Edits to a nanobody designed against TusA

The target was the tRNA 2-thiouridine synthesizing protein TusA from Alphaproteobacteria.

Target sequence: MADSDTLLDLRGLKCPLPALKTRKALSRVAAGTVIRVECTDPMAAIDIPHLIGDTGDHIEEQSREGDLLVFRIRKA

Starting nanobody (VHH), numbered sequentially along the chain: QVQLVETGGGLVQPGGSLRLSCAASGFTSSYWMSGWARQVPGKGLEWVSRIYSSGGTYYQDSVKGRFTISRDNAKSTVYLQMNSLKPEDTAVYYCAKYYFSDDDAYELWGQGTQVTVSS

Backbone model:
Amino acid sequence: MADSDTLLDLRGLKCPLPALKTRKALSRVAAGTVIRVECTDPMAAIDIPHLIGDTGDHIEEQSREGDLLVFRIRKA
Amino acid sequence: QVQLVETGGGLVQPGGSLRLSCAASGFTSSYWMSGWARQVPGKGLEWVSRIYSSGGTYYQDSVKGRFTISRDNAKSTVYLQMNSLKPEDTAVYYCAKYYFSDDDAYELWGQGTQVTVSS
Repeated sequence: MADSDTLLDLRGLKCPLPALKTRKALSRVAAGTVIRVECTDPMAAIDIPHLIGDTGDHIEEQSREGDLLVFRIRKA
Repeated sequence: QVQLVETGGGLVQPGGSLRLSCAASGFTSSYWMSGWARQVPGKGLEWVSRIYSSGGTYYQDSVKGRFTISRDNAKSTVYLQMNSLKPEDTAVYYCAKYYFSDDDAYELWGQGTQVTVSS
């Protein structure tokens, strides 16, 4: 169920922009909030995990459907 | 004011080596990511290599095993060792660095250094 997720639509953006905007979105939400990040640059699969490893938040789900990369990230 | 200065480009024969350096001048924060992108003639800008604050690295498939990114945090400098150079590596190489201050991300780019691989 994703009705409580906050959508961050980053399709079409080139890395490292998806990671940078993900960090900014996470800085603006309360602990426990889940952000759903949608992006299309395959490098996001490298950048975002490295970013989240630094911030201490949690990637609860990471998937790929065609060119679409989806991350569900919970603010710690 | 922080500026990036690239050095080490030039003309080299196929099979040769070059070492690019990218130094940040002035007072700087810790960088989340530093990397090298290149502009190949007739093509767009593409990432070549990155090094993250964790020490993790990324290499484009076409350079794996030939190029090595490294850094010296005390000097705020990142390096790209380029071995076994090929004509298709000919490009302008740009250094980039990314850091955070509070909630904002900051992006720094150098002005580029030409690498030409030709006999």

All structures and binding effects described here were computed, and would need to be confirmed by experiment.

The first mutant carried p.Trp32Leu + p.Tyr52Ile. In the starting design, which served as the parent, CDR1 Trp32 lay against target Pro16, Ala19, Leu20, Asp47 and Leu51, while CDR2 Tyr52 touched target Ile46, Asp47 and His50 and hydrogen-bonded to Asp47. The mutant was predicted to underperform the parent by a wide margin. It could not be placed reliably on the target, perhaps because aliphatic side chains could not cover the surface the rings had occupied, although neither edit was tested alone.

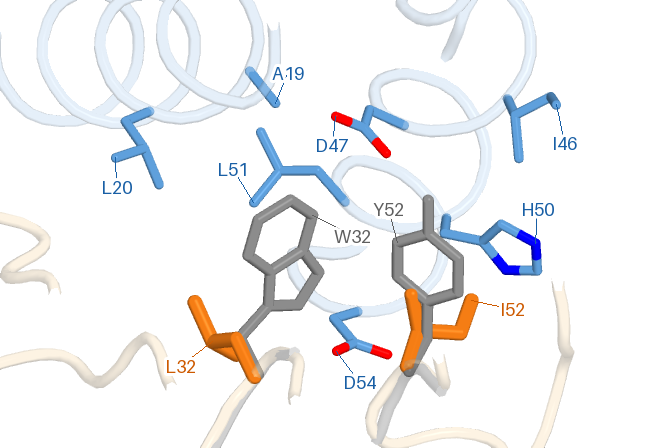
p.Trp32Leu + p.Tyr52Ile laid onto the parent's pose, with old side chains gray, new ones orange and target residues, including Leu20, Asp47 and His50, blue. In every panel, a dashed line is a polar contact in that particular model; only those that persist from model to model count as bonds in the text.

The edit p.Arg50Glu reversed the charge of a CDR2 residue that formed a salt bridge with target Asp47, hydrogen-bonded to the target Cys15 backbone and touched target Met43. The predicted change in binding was a large decrease. No dependable binding mode emerged, plausibly because the new carboxylate was repelled by target Asp47.

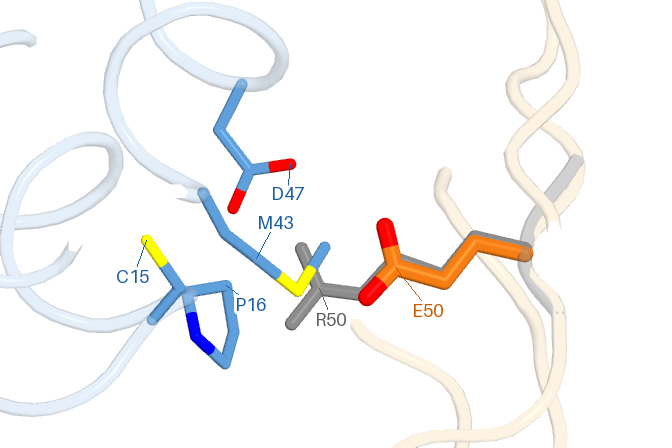
p.Arg50Glu laid onto the parent's pose, with target Cys15, Pro16, Met43 and Asp47.

In CDR3, p.Phe100Ile replaced a ring that rested on target Leu20, Arg23 and Leu51. Predicted affinity was greatly diminished relative to the parent. The geometry of the complex became uncertain. Since isoleucine is also nonpolar, the reach and flat shape of phenylalanine probably mattered on this helical surface.

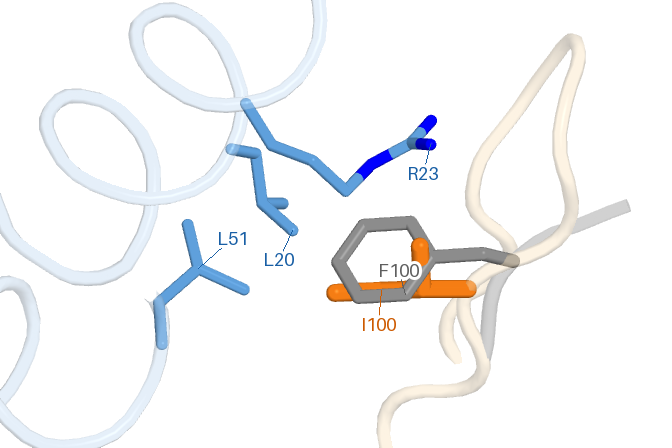
p.Phe100Ile with target Leu20, Arg23 and Leu51.

The pair p.Tyr98Asp + p.Ala105Val altered CDR3 where Tyr98 contacted target Pro16 and Leu20, and Ala105 met the same leucine. Modelled binding dropped sharply. No trustworthy contacts could be assigned. A charge beside this nonpolar patch may have been costly, as may the branched valine.

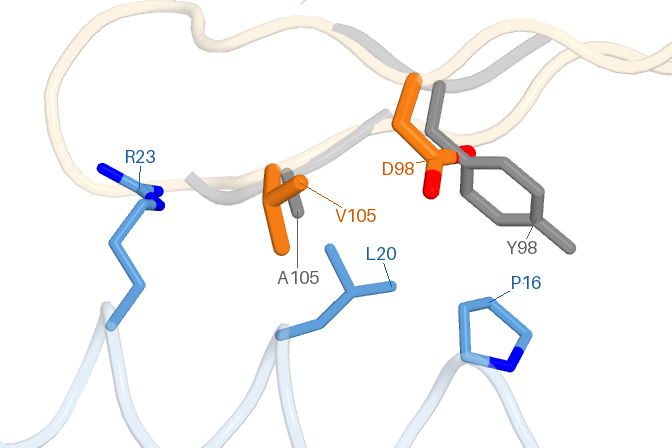
p.Tyr98Asp + p.Ala105Val with target Pro16, Leu20 and Arg23.

The single edit p.Ala105Met lengthened the small CDR3 side chain that touched target Leu20. This binder was predicted to underperform the parent. Met105 still reached Leu20, and binder Arg50 gained packing against target Cys15, but binder Asp103 left target Ser27 and binder Asp104 lost its salt bridge to target Lys24. The extra bulk may have displaced the adjoining stretch of loop.

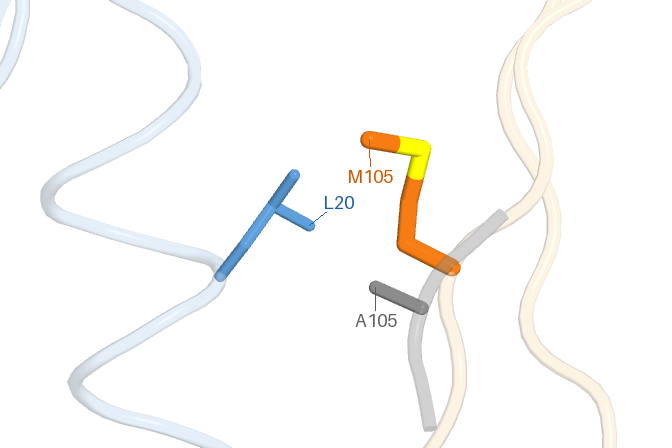
p.Ala105Met with target Leu20.

With p.Tyr98Thr, a short, branched, polar residue replaced the CDR3 ring lying on target Pro16 and Leu20. The computed effect on binding was a decrease. Thr98 kept only the Leu20 contact. Binder Glu107 now met target Pro16, whereas binder Trp32 lost that proline and binder Asp103 lost target Ser27. Threonine's hydroxyl or branching may have suited the nonpolar surroundings poorly.

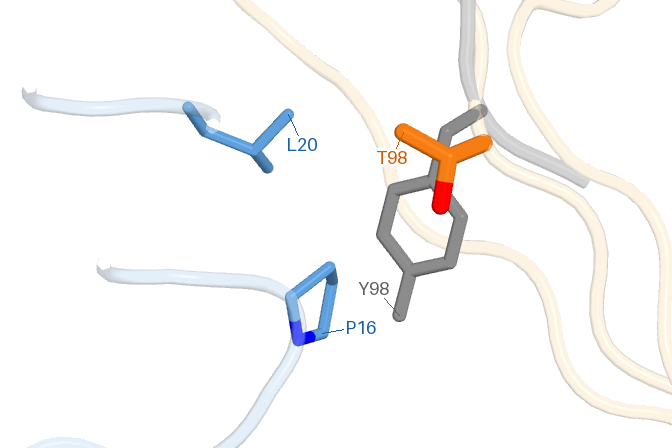
p.Tyr98Thr with target Pro16 and Leu20.

The next mutant was p.Trp32His + p.Ser53Arg. Binder Trp32 spanned target Pro16, Ala19, Leu20, Asp47 and Leu51, and CDR2 Ser53 hydrogen-bonded to target Asp54. Expected affinity was diminished compared with the parent. His32 retained only Leu51 and gained a hydrogen bond to Asp54, while Arg53 leaned on Asp54 without forming a salt bridge. Binder Tyr98 and Asp103 also parted from target Leu20 and Ser27, respectively. Reduced nonpolar coverage was a plausible cause, although the edits were not separated.

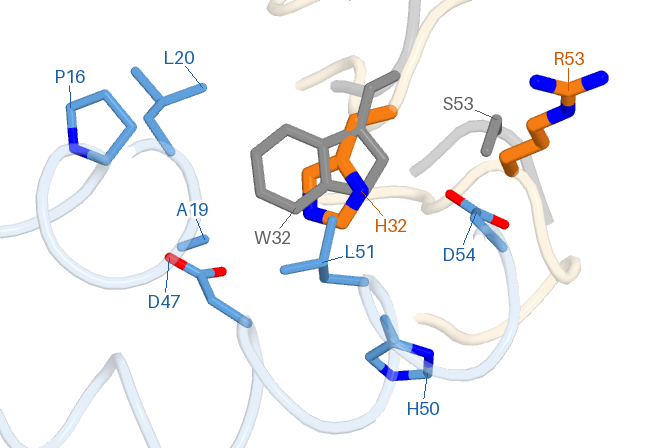
p.Trp32His + p.Ser53Arg with target residues including Pro16, Leu20, Leu51 and Asp54.

In p.Tyr52Leu + p.Phe100Arg, the edits fell on the CDR2 ring contacting target Ile46, Asp47 and His50 and the CDR3 ring contacting target Leu20, Arg23 and Leu51. Binding was predicted to drop steeply. No convincing complex was obtained. Leucine could not supply the tyrosine's hydrogen bond, and arginine would bring a like charge near target Arg23, so either edit could have contributed.

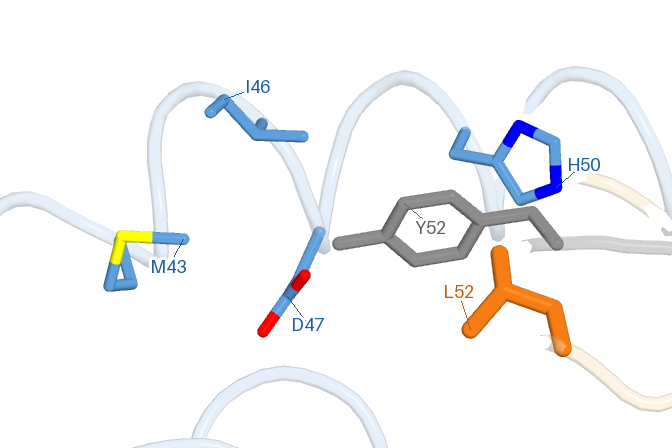
p.Tyr52Leu with target Met43, Ile46, Asp47 and His50.

The combination p.Arg50Leu + p.Asp104Ser exchanged charged residues for neutral ones. CDR2 Arg50 had paired with target Asp47 and contacted target Cys15 and Met43, while CDR3 Asp104 had paired with target Lys24. This mutant was predicted to outbind the parent and became the new parent. Leu50 only grazed Cys15 and Met43, Ser104 scarcely reached target Arg23, and binder Asp103 lost target Ser27, but binder Met33 and framework Trp47 gained packing against Cys15. Closer nonpolar contact there may have outweighed the salt bridges, though neither edit could be credited alone. The result also suggested that glutamate at binder position 50 had suffered more from its charge than from the absence of arginine.

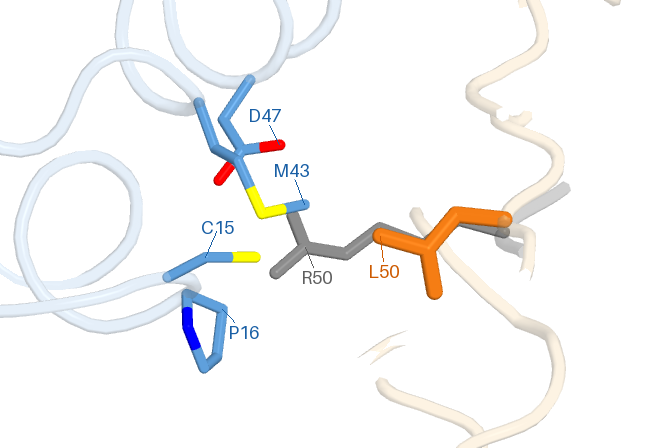
p.Arg50Leu with target Cys15, Pro16, Met43 and Asp47.

On this parent, p.Met33Thr + p.Gly56Tyr changed a CDR1 methionine lying against target Cys15 and Pro16 and a CDR2 glycine just within reach of target His50. The modelled change in binding was a large decrease. The mutant had no well-defined position on the target. Threonine may have given up useful packing, or tyrosine may have crowded or strained CDR2.

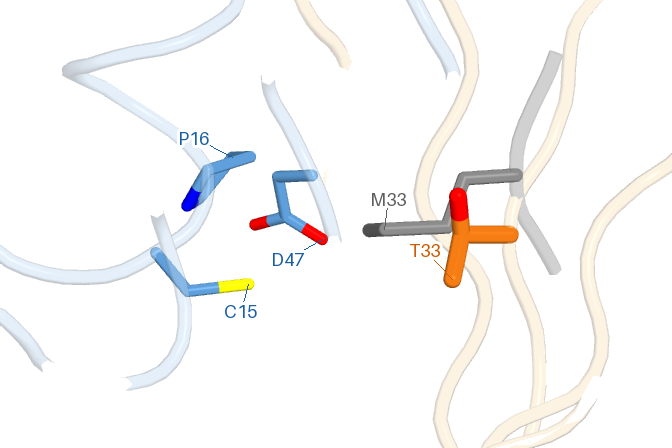
p.Met33Thr with target Cys15, Pro16 and Asp47.

The mutant p.Ser54Ile + p.Tyr98Gly replaced a CDR2 serine hydrogen-bonded to target His50 and the CDR3 tyrosine on target Pro16 and Leu20. Predicted affinity was diminished relative to the parent. Ile54 lay against target His50, Gly53 and Asp54 without the hydrogen bond, and Gly98 made no persistent contact. Binder Glu107 reached target Pro16 as binder Trp32 left it, and binder Met33 lost target Cys15. The missing hydrogen bond or the flexibility of glycine could have been responsible.

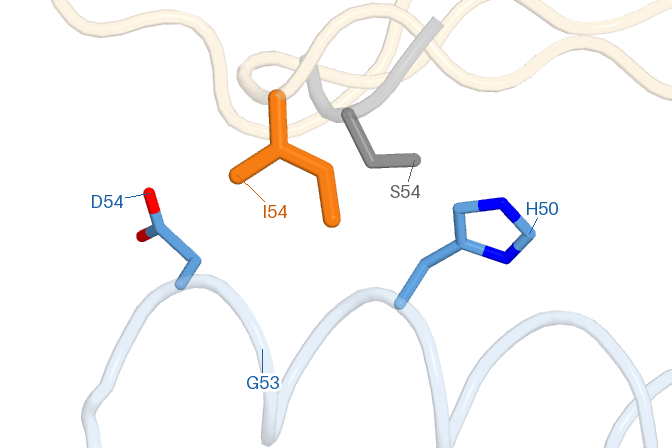
p.Ser54Ile with target His50, Gly53 and Asp54.

The edit p.Tyr98Trp enlarged the CDR3 ring that touched target Pro16 and Leu20. Computed binding stayed about level, and the parent was kept. Trp98 contacted Pro16 but no longer Leu20, suggesting that the site tolerated a larger ring and that its contact with the leucine was dispensable.

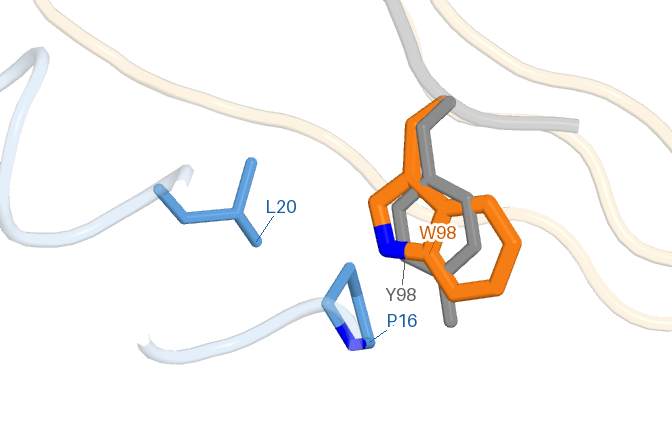
p.Tyr98Trp with target Pro16 and Leu20.

In p.Ser53Tyr + p.Ala105Ile, larger residues replaced the CDR2 serine hydrogen-bonded to target Asp54 and the CDR3 alanine beside target Leu20. This binder was expected to underperform the parent. Each new side chain touched the same target residue as before, but the hydrogen bond was gone. That loss, or crowding at binder position 105 as suspected with methionine, may have explained the result.

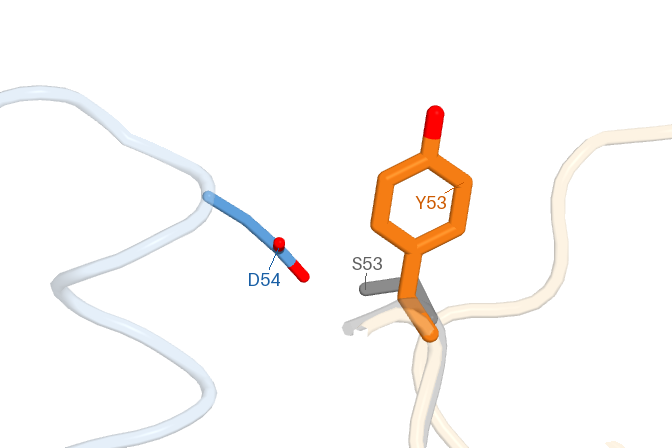
p.Ser53Tyr with target Asp54.

The edit p.Ser54Tyr put a ring in place of the CDR2 serine that hydrogen-bonded to target His50. The predicted effect on binding was a decrease. Tyr54 instead rested on target Asp54 and hydrogen-bonded to it. As in the mutant containing Ile54, the bond to His50 disappeared, so a small polar residue may have fitted this site better.

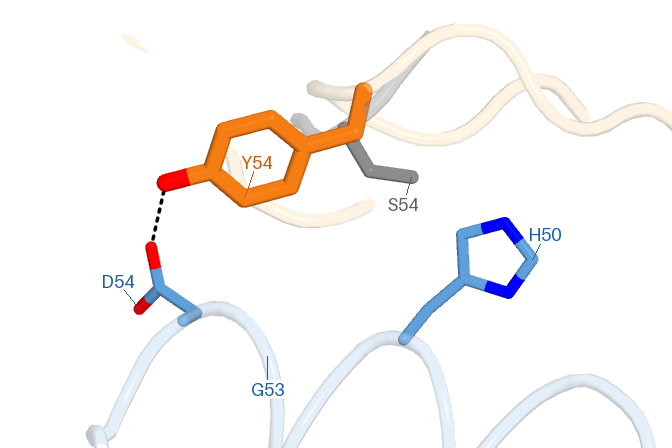
p.Ser54Tyr with target His50, Gly53 and Asp54.

With p.Tyr98Ala, the CDR3 side chain on target Pro16 and Leu20 was shortened to a methyl group. Predicted affinity improved over the parent, and the edit was carried forward. Ala98 only brushed Leu20. Binder Glu107 gained target Pro16, while binder Trp32 lost it and binder Met33 lost target Cys15. These contacts did not explain the gain, since the same shifts elsewhere had accompanied glycine, and some had accompanied threonine on the earlier parent. Alanine may have allowed the loop to settle without the polarity of threonine or aspartate or the flexibility of glycine.

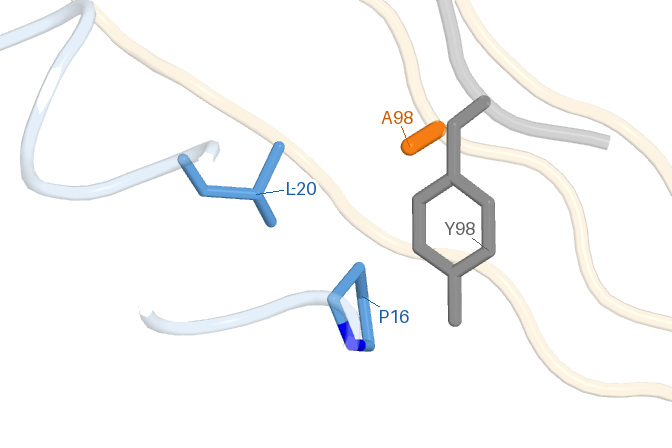
p.Tyr98Ala with target Pro16 and Leu20.

The pair p.Tyr58Phe + p.Asp103Gln removed the hydroxyl from a CDR2 ring on target Met43 and Ile46 and neutralized a CDR3 aspartate that, in this parent, formed a salt bridge with target Arg28. Modelled binding stayed roughly level, and the edits were not adopted. Phe58 kept the ring's contacts, while Gln103 only skimmed target Lys24 and Arg28. Neither the hydroxyl nor the salt bridge appeared essential, although opposing effects could have cancelled.

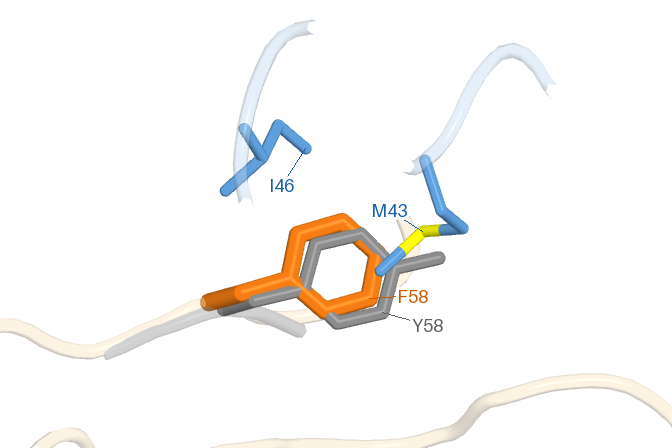
p.Tyr58Phe with target Met43 and Ile46.

The best design overall carried p.Arg50Leu + p.Tyr98Ala + p.Asp104Ser. It was predicted to bind far better than the starting nanobody, with moderate confidence in its modelled interface.

Final sequence: QVQLVETGGGLVQPGGSLRLSCAASGFTSSYWMSGWARQVPGKGLEWVSLIYSSGGTYYQDSVKGRFTISRDNAKSTVYLQMNSLKPEDTAVYYCAKAYFSDDSAYELWGQGTQVTVSS

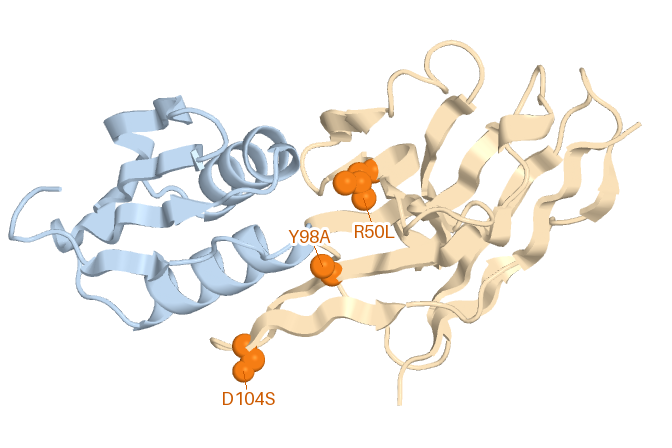
The final complex, with the target pale blue, the binder pale orange and the side chains that differ from the start as orange spheres.

Taken together, the predictions favored a binder that laid aromatic side chains across the helices of TusA. Binder Trp32 and Phe100 covered the patch around target Leu20 and Leu51, binder Tyr52 lay on target Ile46 and His50 while hydrogen-bonding to target Asp47, and a ring at binder position 58, tyrosine or phenylalanine, covered target Met43 and Ile46. Binder Met33, Trp47 and Glu107 met the region of target Cys15 and Pro16.

Around this core, the predictions favored modest side chains on the binder: serines at 53 and 54, able to hydrogen-bond to target Asp54 and His50, and alanines at 98 and 105 near target Leu20, although 98 also tolerated a large ring. Neutral Leu50 and Ser104, taken together, were preferred to the original charged residues despite the lost salt bridges. The binder changes to avoid were a negative charge at 50, isoleucine in place of the ring at 100, threonine at 98, and added bulk at 54 or 105. On the less direct evidence of paired edits, the predictions also disfavored replacing Trp32, Met33 or Tyr52 with smaller residues, enlarging Ser53 or Gly56, and placing a charge at 98 or 100.